Fitting a nanobody to the GTP-binding protein Era

This site on the bacterial GTP-binding protein Era mixes greasy methionine, isoleucine and leucine side chains with polar and charged ones, spread over strands and loops. A binder has to cover the greasy parts without crowding them or cutting nearby charges off from water.

Target sequence: MTDARIPISIWIDAHLRRLNEIGRGYYILNKGAFAAGTVLVKINLLDGFSHILTQIRDMDGNLGWMNATKEERVAESDADAYIRRAVDRDPDIWVIEVEDREGINPFEGKLIL

Starting nanobody: EVQLVESGGGLVQPGRSLTLSCAASGFTVRNYAMGWYRQAPGKQRELVAAILDDVTYDADSVKGRFTISRDNAKNSIYLQMNSLRPEDTALYYCARWPGAGTGEEGVWGQGTQVTVSS

Backbone model:
């Protein structure tokens, strides 16, 4: 159940509110465009490594995720460098860091790639 | 206007190789997720390989045999197909996945036929 017509900022806010309710840490590393920005999620594994996922839509328009880096586990310095380059290329993207020792992506959507 | 033009298909014997090309115009391939799909007669179209930034995906059925790549200077993506098998016979499509913005819907190419037969 994904409403692709709601502004992305509102969709993000709904998910972040749920994270607050269950006590899960997050940080907004870049605020993107209100309506149409894409989302990049850094999942901080709390062991010096992270997963980086980027939001994509499949050819049917369904929202989902793909690994943004060749290695699934990336060191924090490499993750931060990737994020800096991504924001430099497109400052309209949203970048959200979430903390999860098990690597679970709290945002709706399946891992497509 | 946004266009994708595939080329490189043909008839080859099992065990041989082919390289498919997809030339894009009207957008920059670097900025989108791009992929190769295939559709055999009577079957659903399936994703074969995809690329975004420097990350690639290969379907299990072609893992180790097919490699997607991107040439930003030529605004093109490629599919290197090695160790071809008869079951790889299909119409192969280049695709640009949707972008985030309005009017950035997915785009399909016309397809190029690959036939693997003795």
């Amino acid at each position: 159940m994904t409403d692709a017509r709601i502004p992305i900022s509102i969709w993000i806010d709904a998910h972040l509110r749920r994270l607050n309710e269950i006590g899960r840490g997050y940080y907004i590393l870049n605020k993107g465009a209100f309506a149409a920005g894409t989302v990049l999620v850094k999942i901080n594994l709390l062991d010096g490594f992270s997963h980086i996922l980027t939001q994509i839509r499949d050819m049917d328009g369904n929202l989902g995720w793909m690994n943004a880096t060749k290695e699934e586990r990336v060191a924090e310095s490499d993750a931060d460098a990737y994020i800096r380059r991504a924001v430099d290329r497109d400052p309209d993207i949203w970048v959200i860091e979430v903390e999860d020792r098990e690597g679970i992506n709290p945002f709706e959507g399946k891992l497509i790639l | 206007e946004v266009q994708l033009v595939e080329s490189g298909g043909g008839l080859v014997q099992p065990g041989r190789s082919l390289t498919l090309s997809c030339a894009a115009s009207g957008f920059t391939v670097r900025n989108y997720a791009m992929g190769w799909y295939r559709q055999a007669p009577g079957k659903q179209r399936e994703l074969v390989a995809a690329i975004l930034d420097d990350v690639t995906y290969d379907a299990d059925s072609v893992k180790g045999r097919f490699t997607i790549s991107r040439d930003n200077a030529k605004n093109s993506i490629y599919l290197q197909m090695n160790s071809l098998r008869p079951e790889d016979t299909a119409l192969y499509y280049c695709a640009r996945w949707p972008g985030a913005g309005t009017g950035e819907e997915g785009v399909w190419g016309q397809g190029t036929q690959v036939t693997v037969s003795s």

Every structure and binding outcome here comes from computation, with nothing measured. Numbering is sequential along each chain and follows no antibody scheme. Each variant is made from the best design so far, called the parent, and compared with it.

Binder L52 in CDR2 rests on target M66, and binder A95 in CDR3 on target M59. Does L52F/A95W improve recognition of the target?

Prediction: No, recognition worsens. The variant has no reliable modelled pose, so its contacts are unknown. Both changes add bulk against a methionine, which suggests crowding, but either could be responsible.

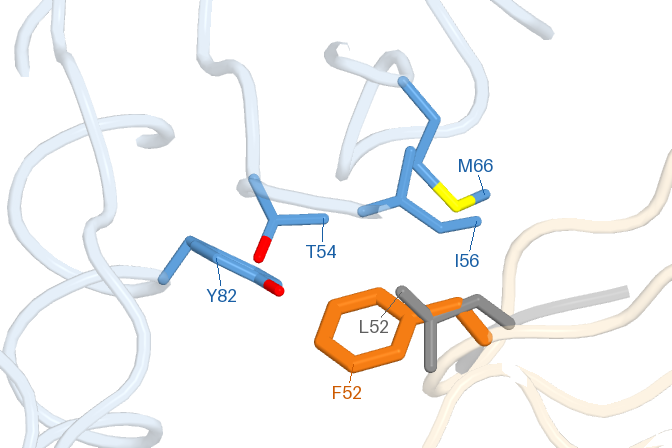
L52F near target T54, I56, M66 and Y82, with the old side chain gray, the new one orange and target residues blue. Dashes in these pictures mark polar contacts in a single prediction; the text goes by what most predictions agree on, which may be fewer bonds.

Binder D53 in CDR2 makes a hydrogen bond to target Y82 and a salt bridge with target R89, while binder A95 meets target M59. Does D53L/A95M disrupt association?

Prediction: Yes, association is disrupted, and the binder's placement becomes uncertain. Leucine can make neither polar interaction, and methionine needs more room than alanine, so both changes may contribute.

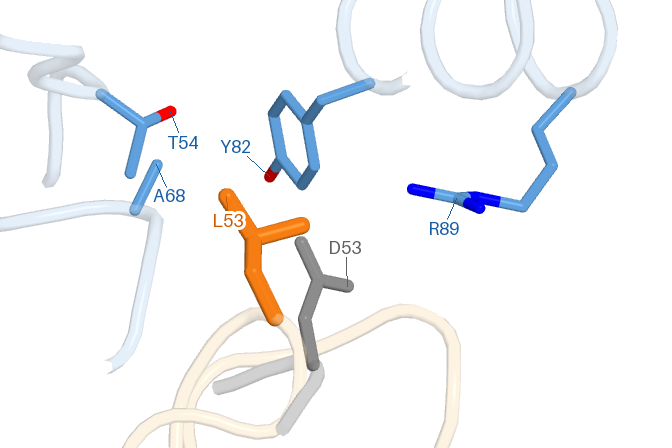
D53L laid onto the parent's pose, near target T54, A68, Y82 and R89.

Binder L52 touches target M66, and binder W97 in CDR3 spreads across target I56, R57, D58, M59, I112 and L113. Should we worry that L52P/W97N might wreck binding?

Prediction: Yes, binding is expected to worsen. No dependable pose emerges. Proline may distort CDR2, and a small polar asparagine is probably a poor substitute for a broad aromatic ring.

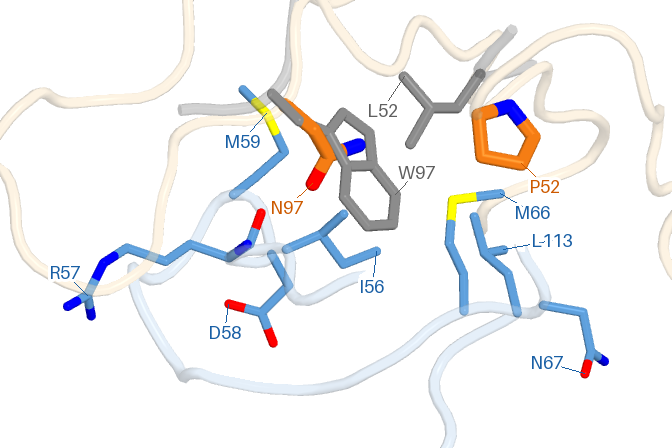
L52P/W97N laid onto the parent's pose, near target I56, M59, M66 and L113.

Binder D54 in CDR2 grazes target K70, and binder R96 in CDR3 grazes target M59. Is D54W/R96E positive, negative or null for affinity?

Prediction: Negative, most likely. The pose is uncertain, and such faint original contacts do not explain the loss. Removing one charge and reversing another might alter the loops or their electrostatics.

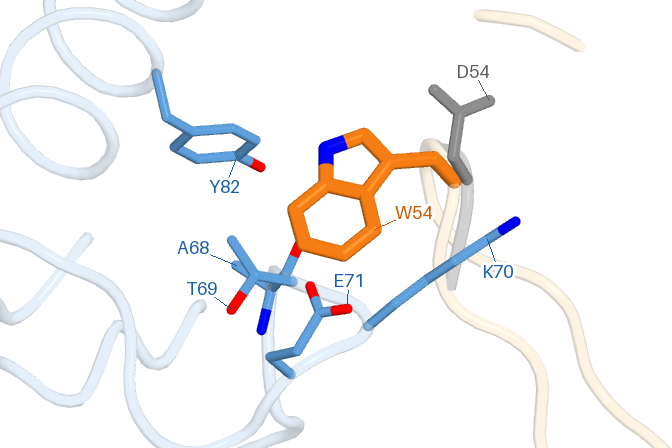
D54W laid onto the parent's pose, near target T69, K70, E71 and Y82.

Binder P98 in CDR3 lies against target R57, D58 and M59. Where does P98N stand relative to the parent in binding?

Prediction: Behind the parent, with no trustworthy pose. This single change shows that the position matters. Proline probably supplies both a compact packing surface and a backbone restraint that asparagine lacks.

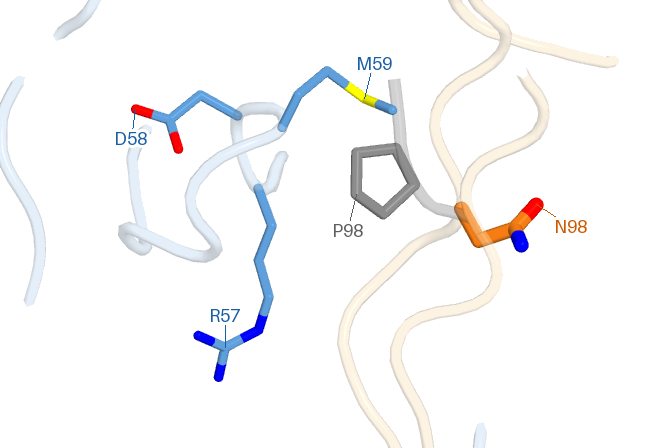
P98N beside target R57, D58 and M59.

Binder A95 and W97 both touch target M59, and the tryptophan also reaches target I56 through D58, I112 and L113. Does A95W/W97L give better recognition?

Prediction: No, recognition declines, and the complex cannot be modelled with confidence. A tryptophan at binder position 95 may be too large, while leucine at 97 may cover too little.

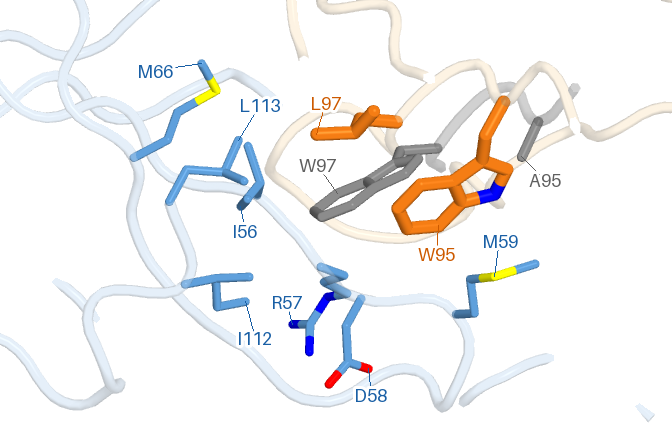
A95W/W97L near target I56, M59, I112 and L113.

Binder Y57 in CDR2 leans on L113, the target's last residue. Does Y57S disrupt association?

Prediction: No, association is promoted, and Y57S is carried forward. Serine still contacts target L113, and binder framework residue L47 now joins it. Binder W97 loses target R57 and L113, and binder V55 loses target M66. Removing the bulky ring may let the end of the target chain settle against the framework.

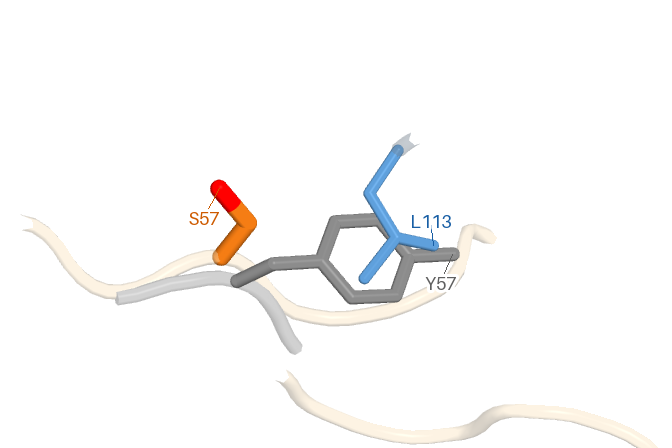
Y57S beside target L113.

Binder G106 in CDR3 only brushes target M59. Is there reason to fear that G106R will spoil binding?

Prediction: Yes, binding is predicted to be far worse. No reliable pose remains to show why. Arginine may crowd the space around target M59, or the loop may need glycine's backbone freedom.

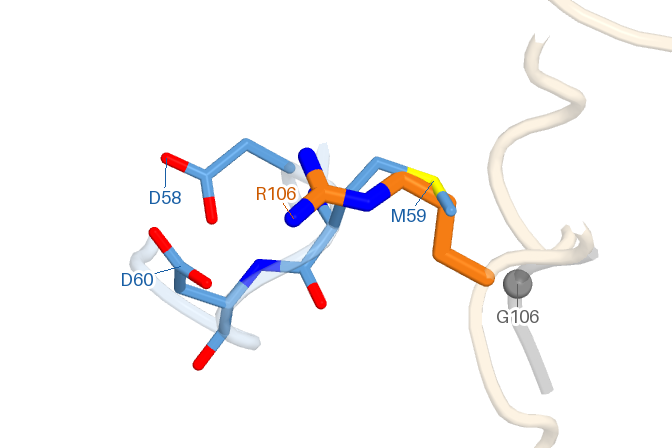
G106R laid onto the parent's pose, near target D58, M59 and D60.

Binder A95 contacts target M59, as do binder framework residues Y37 and W108. How does A95M alone rate for affinity: positive, negative or null?

Prediction: Strongly negative, most likely, and the pose is unresolved. Alanine probably leaves a hollow for the target's methionine that a longer side chain fills. That would also fit the earlier losses involving A95W and A95M.

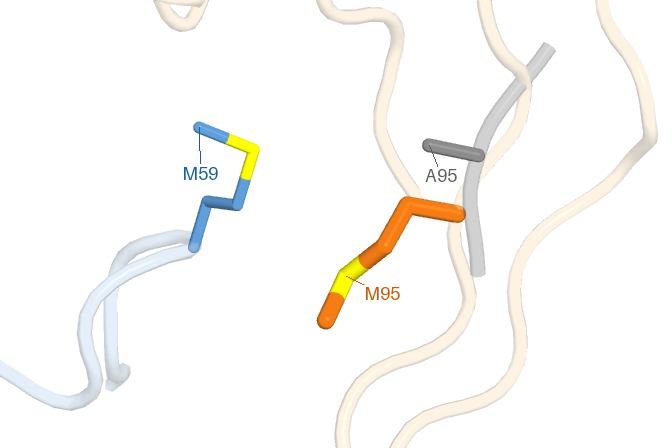
A95M beside target M59.

In the parent, binder W97 now touches target I56, D58, M59, M66 and I112. Where does W97F place against the parent?

Prediction: Ahead of it, so W97F is kept. Phenylalanine retains target I56, D58 and M59 and gives up M66 and I112. Lost contacts do not explain a gain, but the smaller ring may fit more easily while preserving an aromatic face that asparagine and leucine lack.

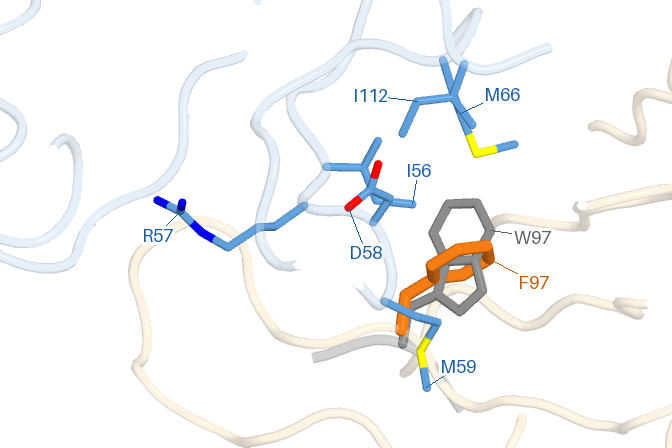
W97F among target I56, D58, M59, M66 and I112.

The binder's own D58, in CDR2, makes glancing contact with target L113. Does D58Y improve recognition?

Prediction: No, recognition is essentially unaffected, and the parent stays. Tyrosine also just skims target L113, suggesting that this position is too peripheral for a ring to help.

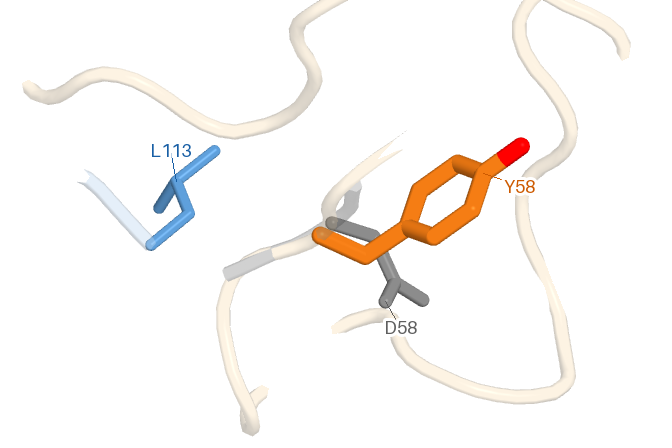
Binder D58Y near target L113.

Binder F97 sits against target I56, D58 and M59, while binder V107 in CDR3 scarcely reaches target M59. Does F97L/V107P disrupt association?

Prediction: Yes, severely, leaving no credible pose. Leucine removes the aromatic face, and proline may bend the base of CDR3. Both variants with leucine at 97 fare poorly, though neither tests it alone.

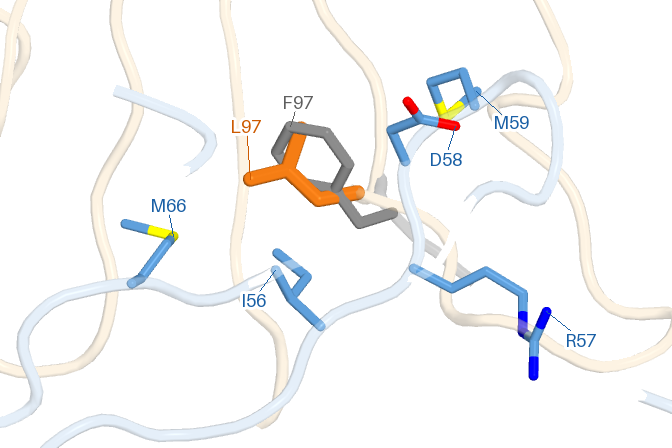
F97L laid onto the parent's pose, near target I56, D58, M59 and M66.

Binder D58 lightly touches target L113, as binder G106 does target M59. Should D58I/G106L raise concern about binding?

Prediction: Yes, binding is expected to be much worse, and the placement is unreliable. Since binder position 58 tolerates tyrosine and G106R alone is very damaging, replacing the glycine is the likelier cause, although D58I is not cleared.

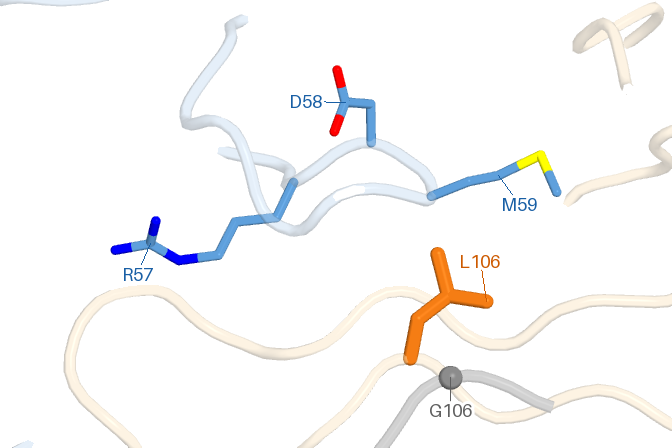
G106L near target R57, D58 and M59.

Binder S57 contacts target L113. Is S57T positive, negative or null for affinity?

Prediction: Null, most likely, so serine stays. Threonine keeps the contact with target L113. There seems to be room for an extra methyl group, but little to gain from it.

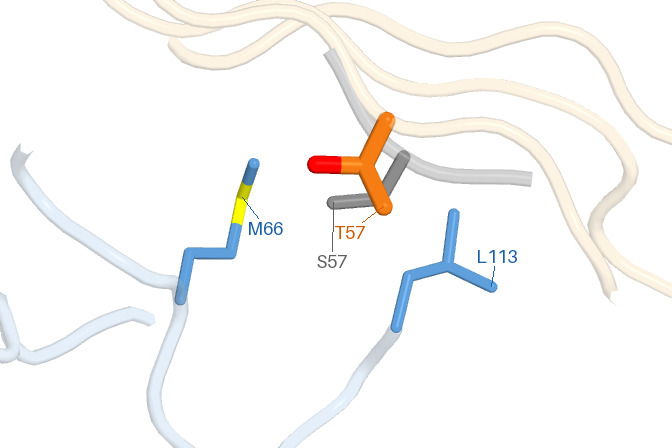
S57T near target M66 and L113.

Binder A50 in CDR2 only just reaches target M66 and L113, and binder G99 in CDR3 brushes target R57. Where does A50I/G99P stand relative to the parent?

Prediction: Ahead, and both changes are carried forward. Isoleucine packs against target M66 and L113, while proline still only brushes target R57. Binder V55 regains target M66, though binder L52 loses target T54 and binder F97 loses target I56. Isoleucine plausibly fills a greasy gap and proline may stiffen CDR3, but their contributions cannot be separated.

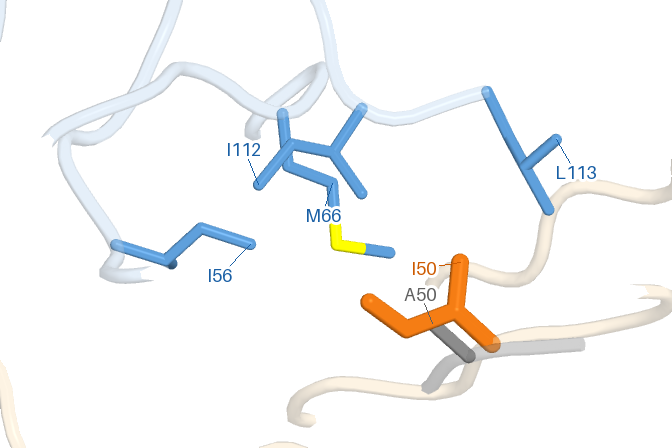
A50I among target I56, M66, I112 and L113.

Binder F97 now rests on target D58 and M59, while binder T102 in CDR3 has no consistent target contact. Does F97Y/T102Q improve recognition?

Prediction: No, recognition worsens, and the parent is retained. Tyrosine keeps the same partners and glutamine grazes target R5, so the contacts do not explain the decline. The added hydroxyl may be costly to bury, but T102Q could also be responsible.

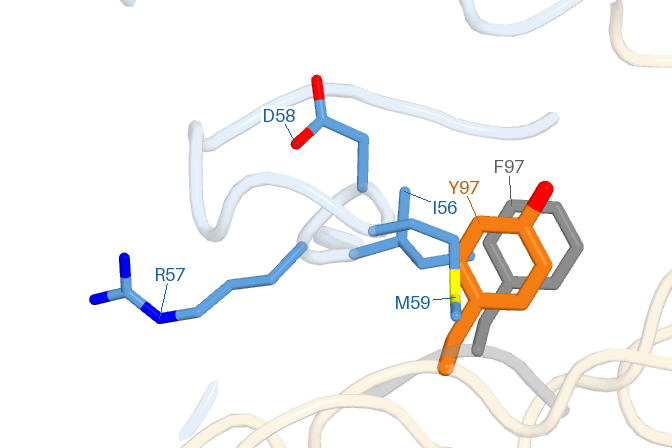
F97Y beside target I56, R57, D58 and M59.

The best design overall is A50I/Y57S/W97F/G99P. It is predicted to bind far better than the starting nanobody, with a confidently modelled interface.

Final sequence: EVQLVESGGGLVQPGRSLTLSCAASGFTVRNYAMGWYRQAPGKQRELVAIILDDVTSDADSVKGRFTISRDNAKNSIYLQMNSLRPEDTALYYCARFPPAGTGEEGVWGQGTQVTVSS

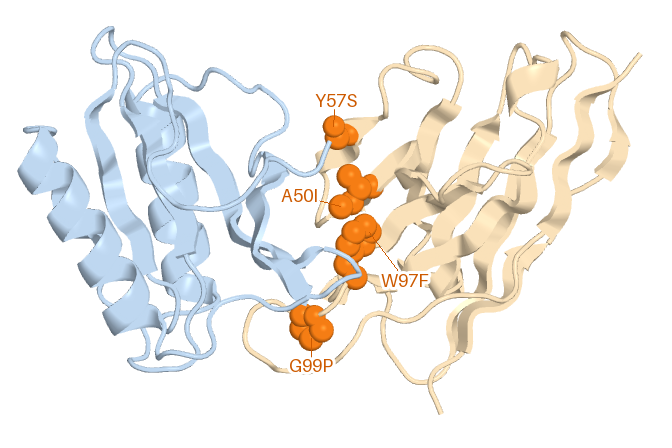
The final complex, with the target pale blue, the binder pale orange and side chains that differ from the start as orange spheres.

The predictions favor a binder that fits closely around the target's greasy side chains. Target M59 is surrounded by binder Y37, A95, F97, P98 and W108. Among the residues tried, the preferences are small alanine at 95, aromatic phenylalanine at 97 and rigid proline at 98. Nearby, binder A100 touches target T38 and I56 and makes a backbone hydrogen bond to target R57.

Target M66 is covered by hydrophobic binder I50, L52 and V55, the last also reaching target N67, T69 and K70. Target L113 meets binder L47, I50 and S57. The models favor a small side chain, serine or threonine, at binder position 57, and isoleucine at 50 together with proline at 99. The starting salt bridge from binder D53 is not among the final contacts.

The predictions argue most clearly against adding bulk at binder positions 95 and 106 or trading P98 for asparagine. Giving up the aromatic ring at 97 also looks unfavorable, though that evidence comes only from paired changes.